# Side-chain choices in a minibinder against a DUF3577 protein

The target is a DUF3577 domain-containing protein from Pseudomonadota.

Target sequence: MSTATNETAVSTTATTPAAAEKQPKTHLDLHTTGIGYLNRVREVKVKKGSFWACSIAALHGDINDPETTYFDCKIEGAEALERVQFLLSAVEQNKKVTVSFKIGDIYAETFQYKSGDKAGQTGVSIKGRLLQIRSAKIDGMPVDFAEQNRFAA

Starting binder sequence: GKYARQKKDFEEWAEQAPAAWAALNDAHYDAKEIKKAKGKNAKKKIDRLFEKVFKKFGMTKSQQQFAKTKFGEQLARS

All structures and outcomes below come from a structural model, so they are plausible predictions that no measurement has verified.

## The middle of helix 2

The first variant carries A22S in the binder's helix 2, and predicted affinity is higher. A22 rests against target N39 and Y70. Serine keeps the Y70 contact and hydrogen-bonds to N39, probably helping by adding a polar group with little bulk. S22 is carried forward.

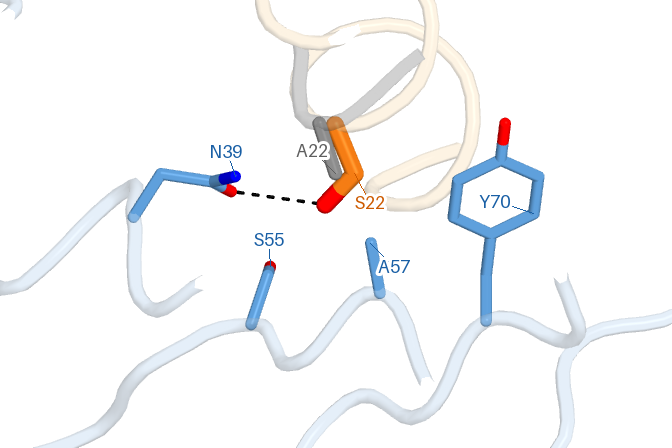
A22S, with the old side chain in gray, the new in orange, and target N39, S55, A57 and Y70 in blue. Each close-up shows one of several predicted models, with close polar atoms joined by dashes; a bond that most other predictions lack is treated as absent in the text.

With S22T at the same position, predicted binding is far weaker. Where serine bonds to target N39 and lies against Y70, threonine leaves the binder without a reliable modelled placement. Its extra methyl group may crowd the site, but there are no trustworthy contacts to confirm this. Serine stays.

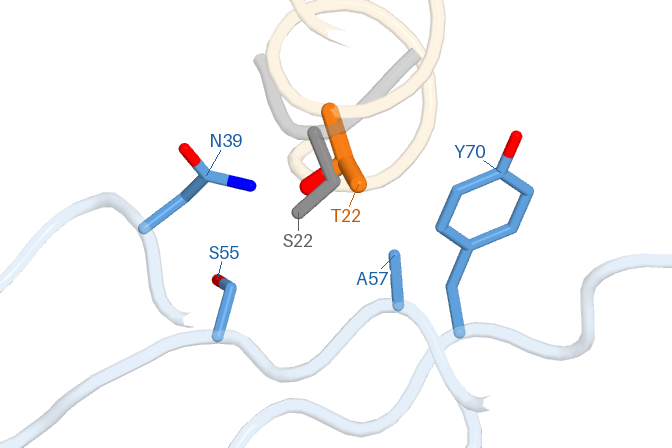
S22T beside target N39, S55, A57 and Y70.

W21Y, one residue back, leaves computed binding about the same. Tryptophan lies against target N39 and R40, while tyrosine keeps only R40. The larger ring's extra reach seems to add little, but with no gain from the mutation, W21 remains.

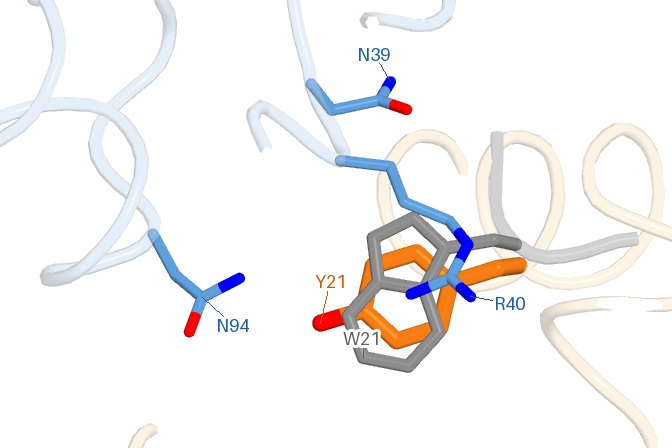
W21Y with target N39, R40 and N94.

## Around target R40 and residues 111 to 118

The next variant pairs W13F in helix 1 with F57Y in helix 3, and computed binding goes up sharply. W13 only grazes target Y113 and S115, whereas the smaller phenylalanine settles against Y113. Binder position 57 brushes target Y113 and K118 with either ring, and tyrosine adds a faint contact with Y70. Better aromatic packing is a plausible cause, though neither mutation is tested alone. Both join the best design so far.

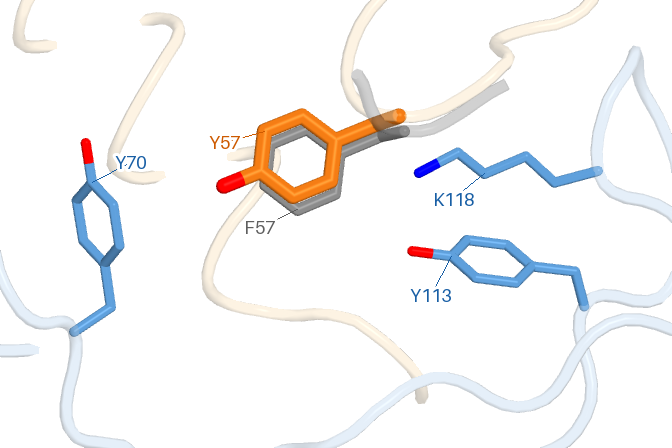
F57Y with target Y70, Y113 and K118.

Predicted affinity is essentially unchanged by Q16F in helix 1. Glutamine contacts target K114, and phenylalanine reaches F111 as well. The added aromatic contact brings no evident benefit, so Q16 is retained.

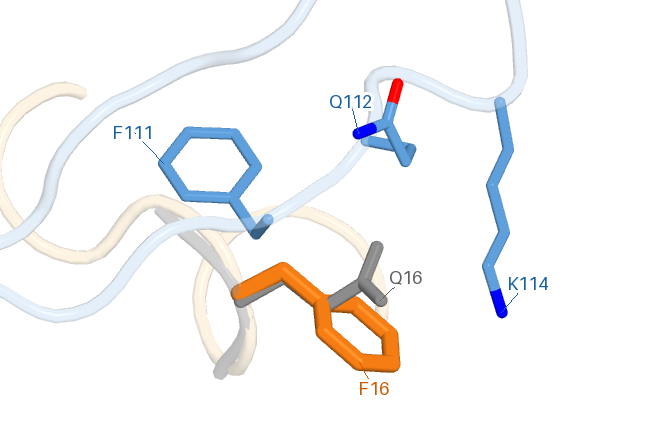
Q16F near target F111, Q112 and K114.

W21G removes a side chain from helix 2, and predicted binding stays about level. Packing against target R40 nearly vanishes, and binder N25 loses its hydrogen bond to target N94. Meanwhile, hydrogen bonds appear from the binder's A14 backbone to target R40, from binder Q16 to the target's Q112 backbone, and from binder S22 to target S55. These may offset the losses. W21 is kept, although its ring appears dispensable.

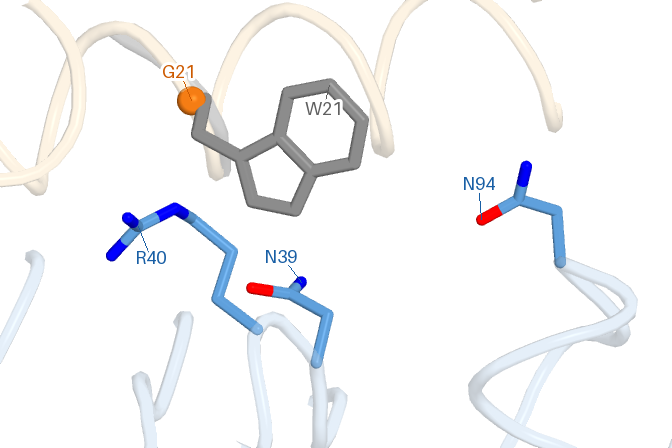
W21G with target N39, R40 and N94.

In helix 4, Q63S makes little difference to computed binding. Glutamine only skims target S115 here, and the shorter serine has no lasting contact. Binder Q16 gains a hydrogen bond to the target's K114 backbone while binder E15 loses its salt bridge to target R42, perhaps an even trade. Q63 stays.

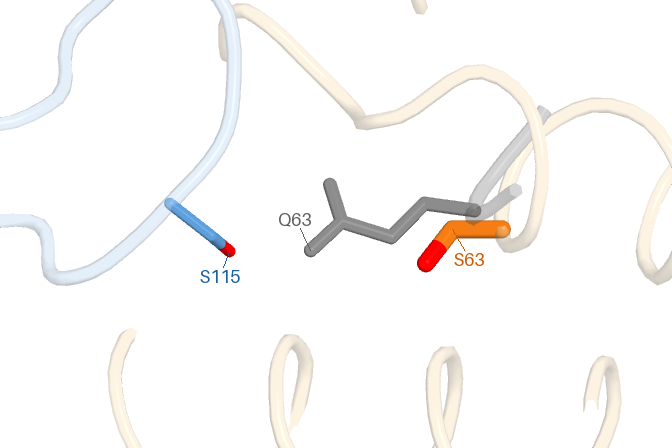
Q63S and target S115.

## Near target Y37 and K118

Y29E, further along helix 2, gives much lower predicted affinity. Tyrosine lies against target Y37 and K96, but with glutamate the model finds no dependable bound arrangement. A nearby lysine might seem to invite a negative charge, yet the result suggests that this patch needs the ring's broad packing surface. Y29 is retained.

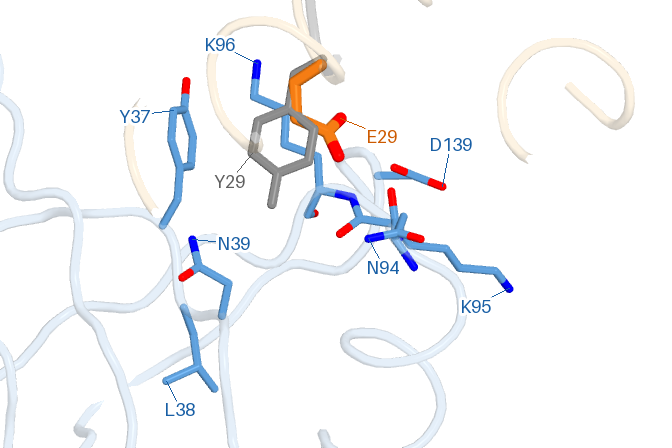
Y29E laid onto the earlier design's pose, with target residues including Y37, N39, K95 and K96.

One turn earlier comes D26V, and predicted binding is stronger. Aspartate's hydrogen bond to target Y70 gives way to valine packing against Y37. A nonpolar group may suit these aromatic neighbours because it avoids the cost of stripping water from a charge.

Other contacts shift too. Binder E11 takes over the salt bridge to target R40 from binder E15, which also loses target R42. Binder S22 hydrogen-bonds to target S55, and binder Y29 to the target's K95 backbone. V26 becomes part of the best design so far.

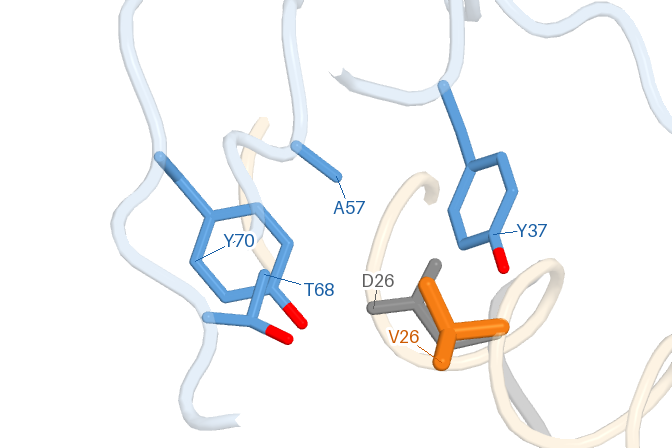
D26V among target Y37, A57, T68 and Y70.

Computed binding holds steady with K55R in helix 3. Both side chains are long and positive, and each makes only glancing contact with target K118, which probably explains the indifference. The binder keeps K55.

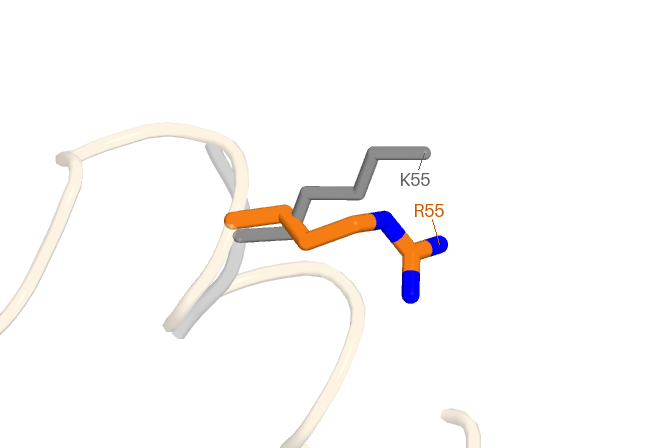
K55R, with no target residue close enough to be drawn.

## The surfaces at target Y70 and N94

Back in helix 2, A23G makes computed binding go down. Alanine's methyl group sits against target Y70, which glycine hardly reaches. Binder F71 also loses its packing against target N94, and the salt bridge to target R40 passes from binder E11 to E15. Lost packing and glycine's poor support for a helix could both contribute. A23 stays.

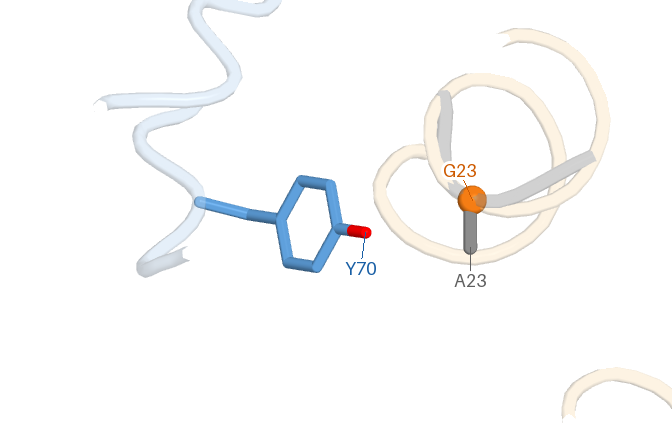
A23G beside target Y70.

A19L lies a turn earlier on that helix, and its predicted affinity is far lower. Alanine touches target Y70, while leucine extends to D72 too. Binder Q16 gains a hydrogen bond to the target's K114 backbone, but binder E11 and F71 lose their respective contacts with target R40 and N94. A bulky nonpolar group beside a charged residue may disturb the way the helix sits. The mutation is dropped.

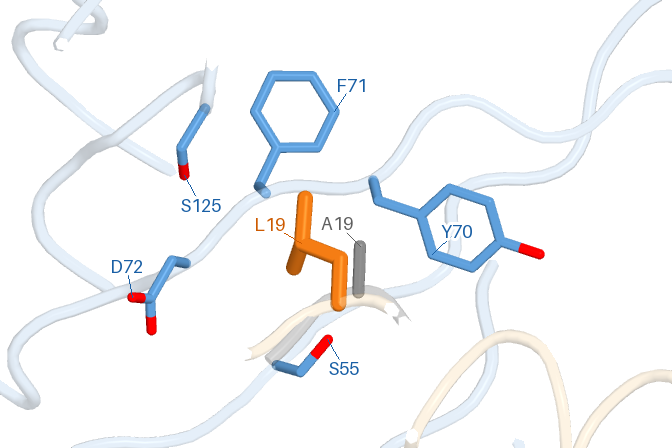
A19L with target S55, Y70, F71, D72 and S125.

With A19V, predicted binding is also much weaker than for the best design so far. Valine still contacts target Y70, and binder Q16 again bonds to the target's K114 backbone. Binder E15 replaces E11 at target R40, while binder Y29 and F71 lose their respective packing against target K95 and N94. Since both larger residues fare poorly, position 19 probably has little spare room, and alanine remains.

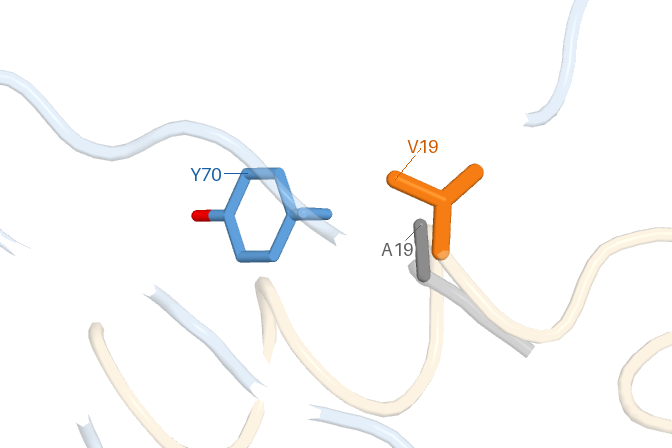
A19V beside target Y70.

Combining F71Y and Q74H in helix 4 lowers predicted affinity. Both original residues rest against target N94, and Q74 also hydrogen-bonds to it. Tyrosine scarcely reaches N94, and histidine has no stable partner. Binder E11 loses its salt bridge to target R40, and binder S22 and N25 lose their hydrogen bonds to target S55 and N94. A looser fit around N94 may be responsible, but the mutations' effects cannot be separated. Neither is kept.

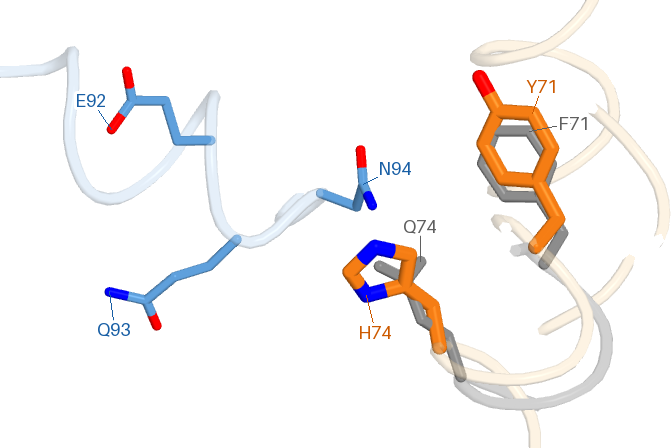
F71Y and Q74H near target E92, Q93 and N94.

For A23V in helix 2, computed binding goes down steeply. Valine contacts target Y70 as alanine does. Binder P18 gains packing against target S125, and binder N25 a hydrogen bond to target N39. However, the binder loses E11's salt bridge to target R40, Y29's hydrogen bond to the target's K95 backbone, and F71's packing against target N94. The branched side chain may nudge the helix out of place. Alanine, favored over both glycine and valine, stays.

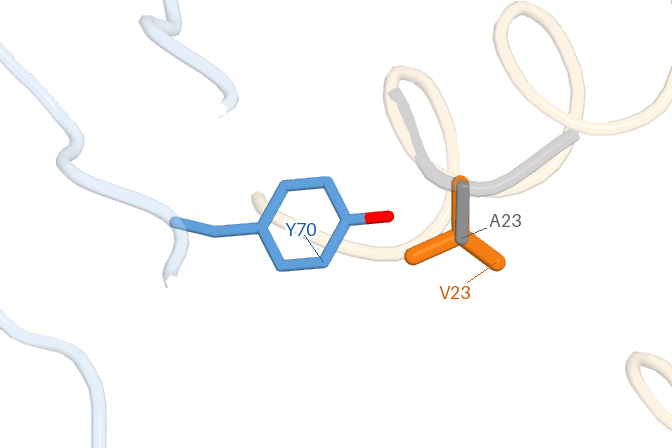
A23V beside target Y70.

N25H, also in helix 2, yields about the same predicted affinity. Histidine preserves asparagine's packing against target N39 and hydrogen bond to N94, and adds packing against N94. Binder E15 replaces E11 at target R40, binder Q16 leaves target K114, and binder S22 loses its bond to target S55. The two polar side chains seem to do similar work, and N25 is retained.

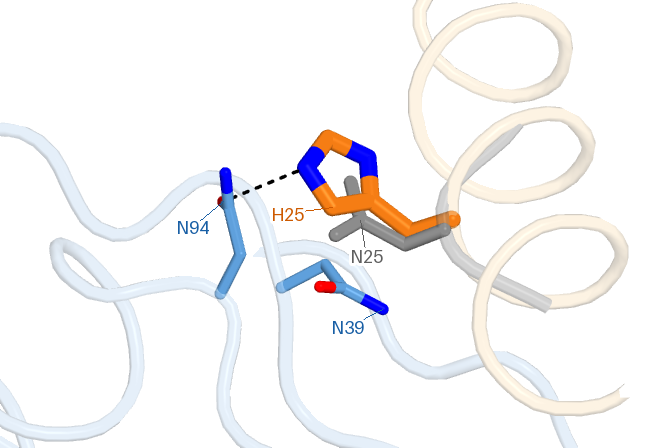
N25H with target N39 and N94.

Predicted binding is stronger with Q74L in helix 4. Leucine still rests against target N94 but cannot make glutamine's hydrogen bond, and binder F71 loses its packing there. These contacts do not explain the gain, though leucine's preference for helices could play a part. L74 is carried forward.

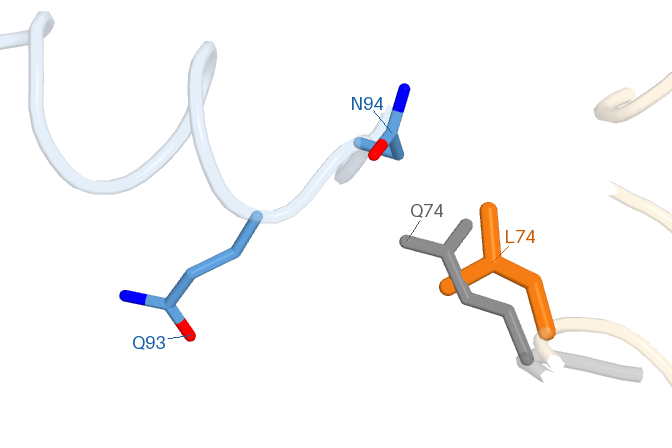
Q74L near target Q93 and N94.

A variant with W21Y in helix 2 and L74R in helix 4 has far lower predicted affinity. Tyrosine keeps tryptophan's contact with target R40, and arginine adds a hydrogen bond to the packing that leucine makes with target N94. Yet binder S22, N25 and Y29 lose their respective hydrogen bonds to target S55, N94 and the K95 backbone. W21Y alone is neutral in an earlier design, which casts suspicion on arginine, but L74R is not tested separately. Neither mutation is adopted.

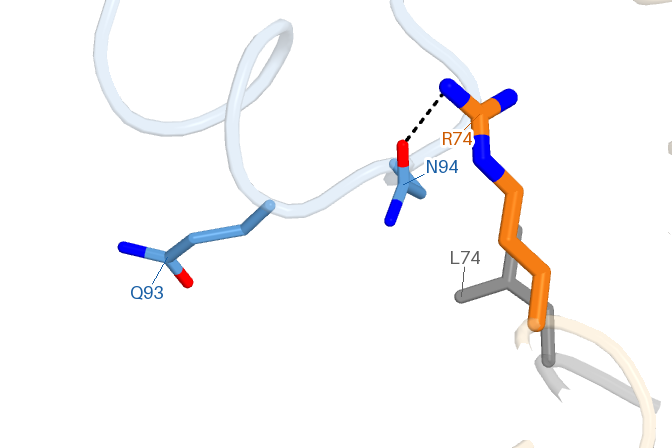
L74R near target Q93 and N94.

## The whole interface

The best design overall carries W13F, A22S, D26V, F57Y and Q74L, and its predicted binding is far stronger than that of the starting binder.

Final sequence: GKYARQKKDFEEFAEQAPAAWSALNVAHYDAKEIKKAKGKNAKKKIDRLFEKVFKKYGMTKSQQQFAKTKFGELLARS

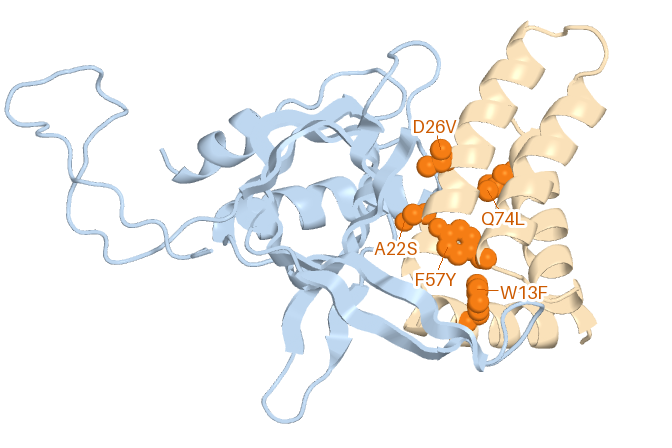
The final complex, with the target in pale blue, the binder in pale orange, and side chains that differ from the start as orange spheres.

The predictions favor a binder whose helix 2 fits closely over target Y37, N39 and Y70. That means alanine at binder positions 19 and 23, and serine at 22, whose hydrogen bond goes to target S55 in the final design. Target Y37 is best matched by nonpolar V26 and aromatic Y29, while either asparagine or histidine at binder position 25 can hydrogen-bond to target N94.

Around this core, the model favors binder F13 and Y57 together near target Y113, and leucine at binder position 74 against target N94. Binder positions 16, 21, 55 and 63 tolerate the single mutations tried. The predictions argue against larger or branched side chains at 19, 22 and 23, glycine at 23, and glutamate at 29, as well as the pairs F71Y with Q74H and W21Y with L74R.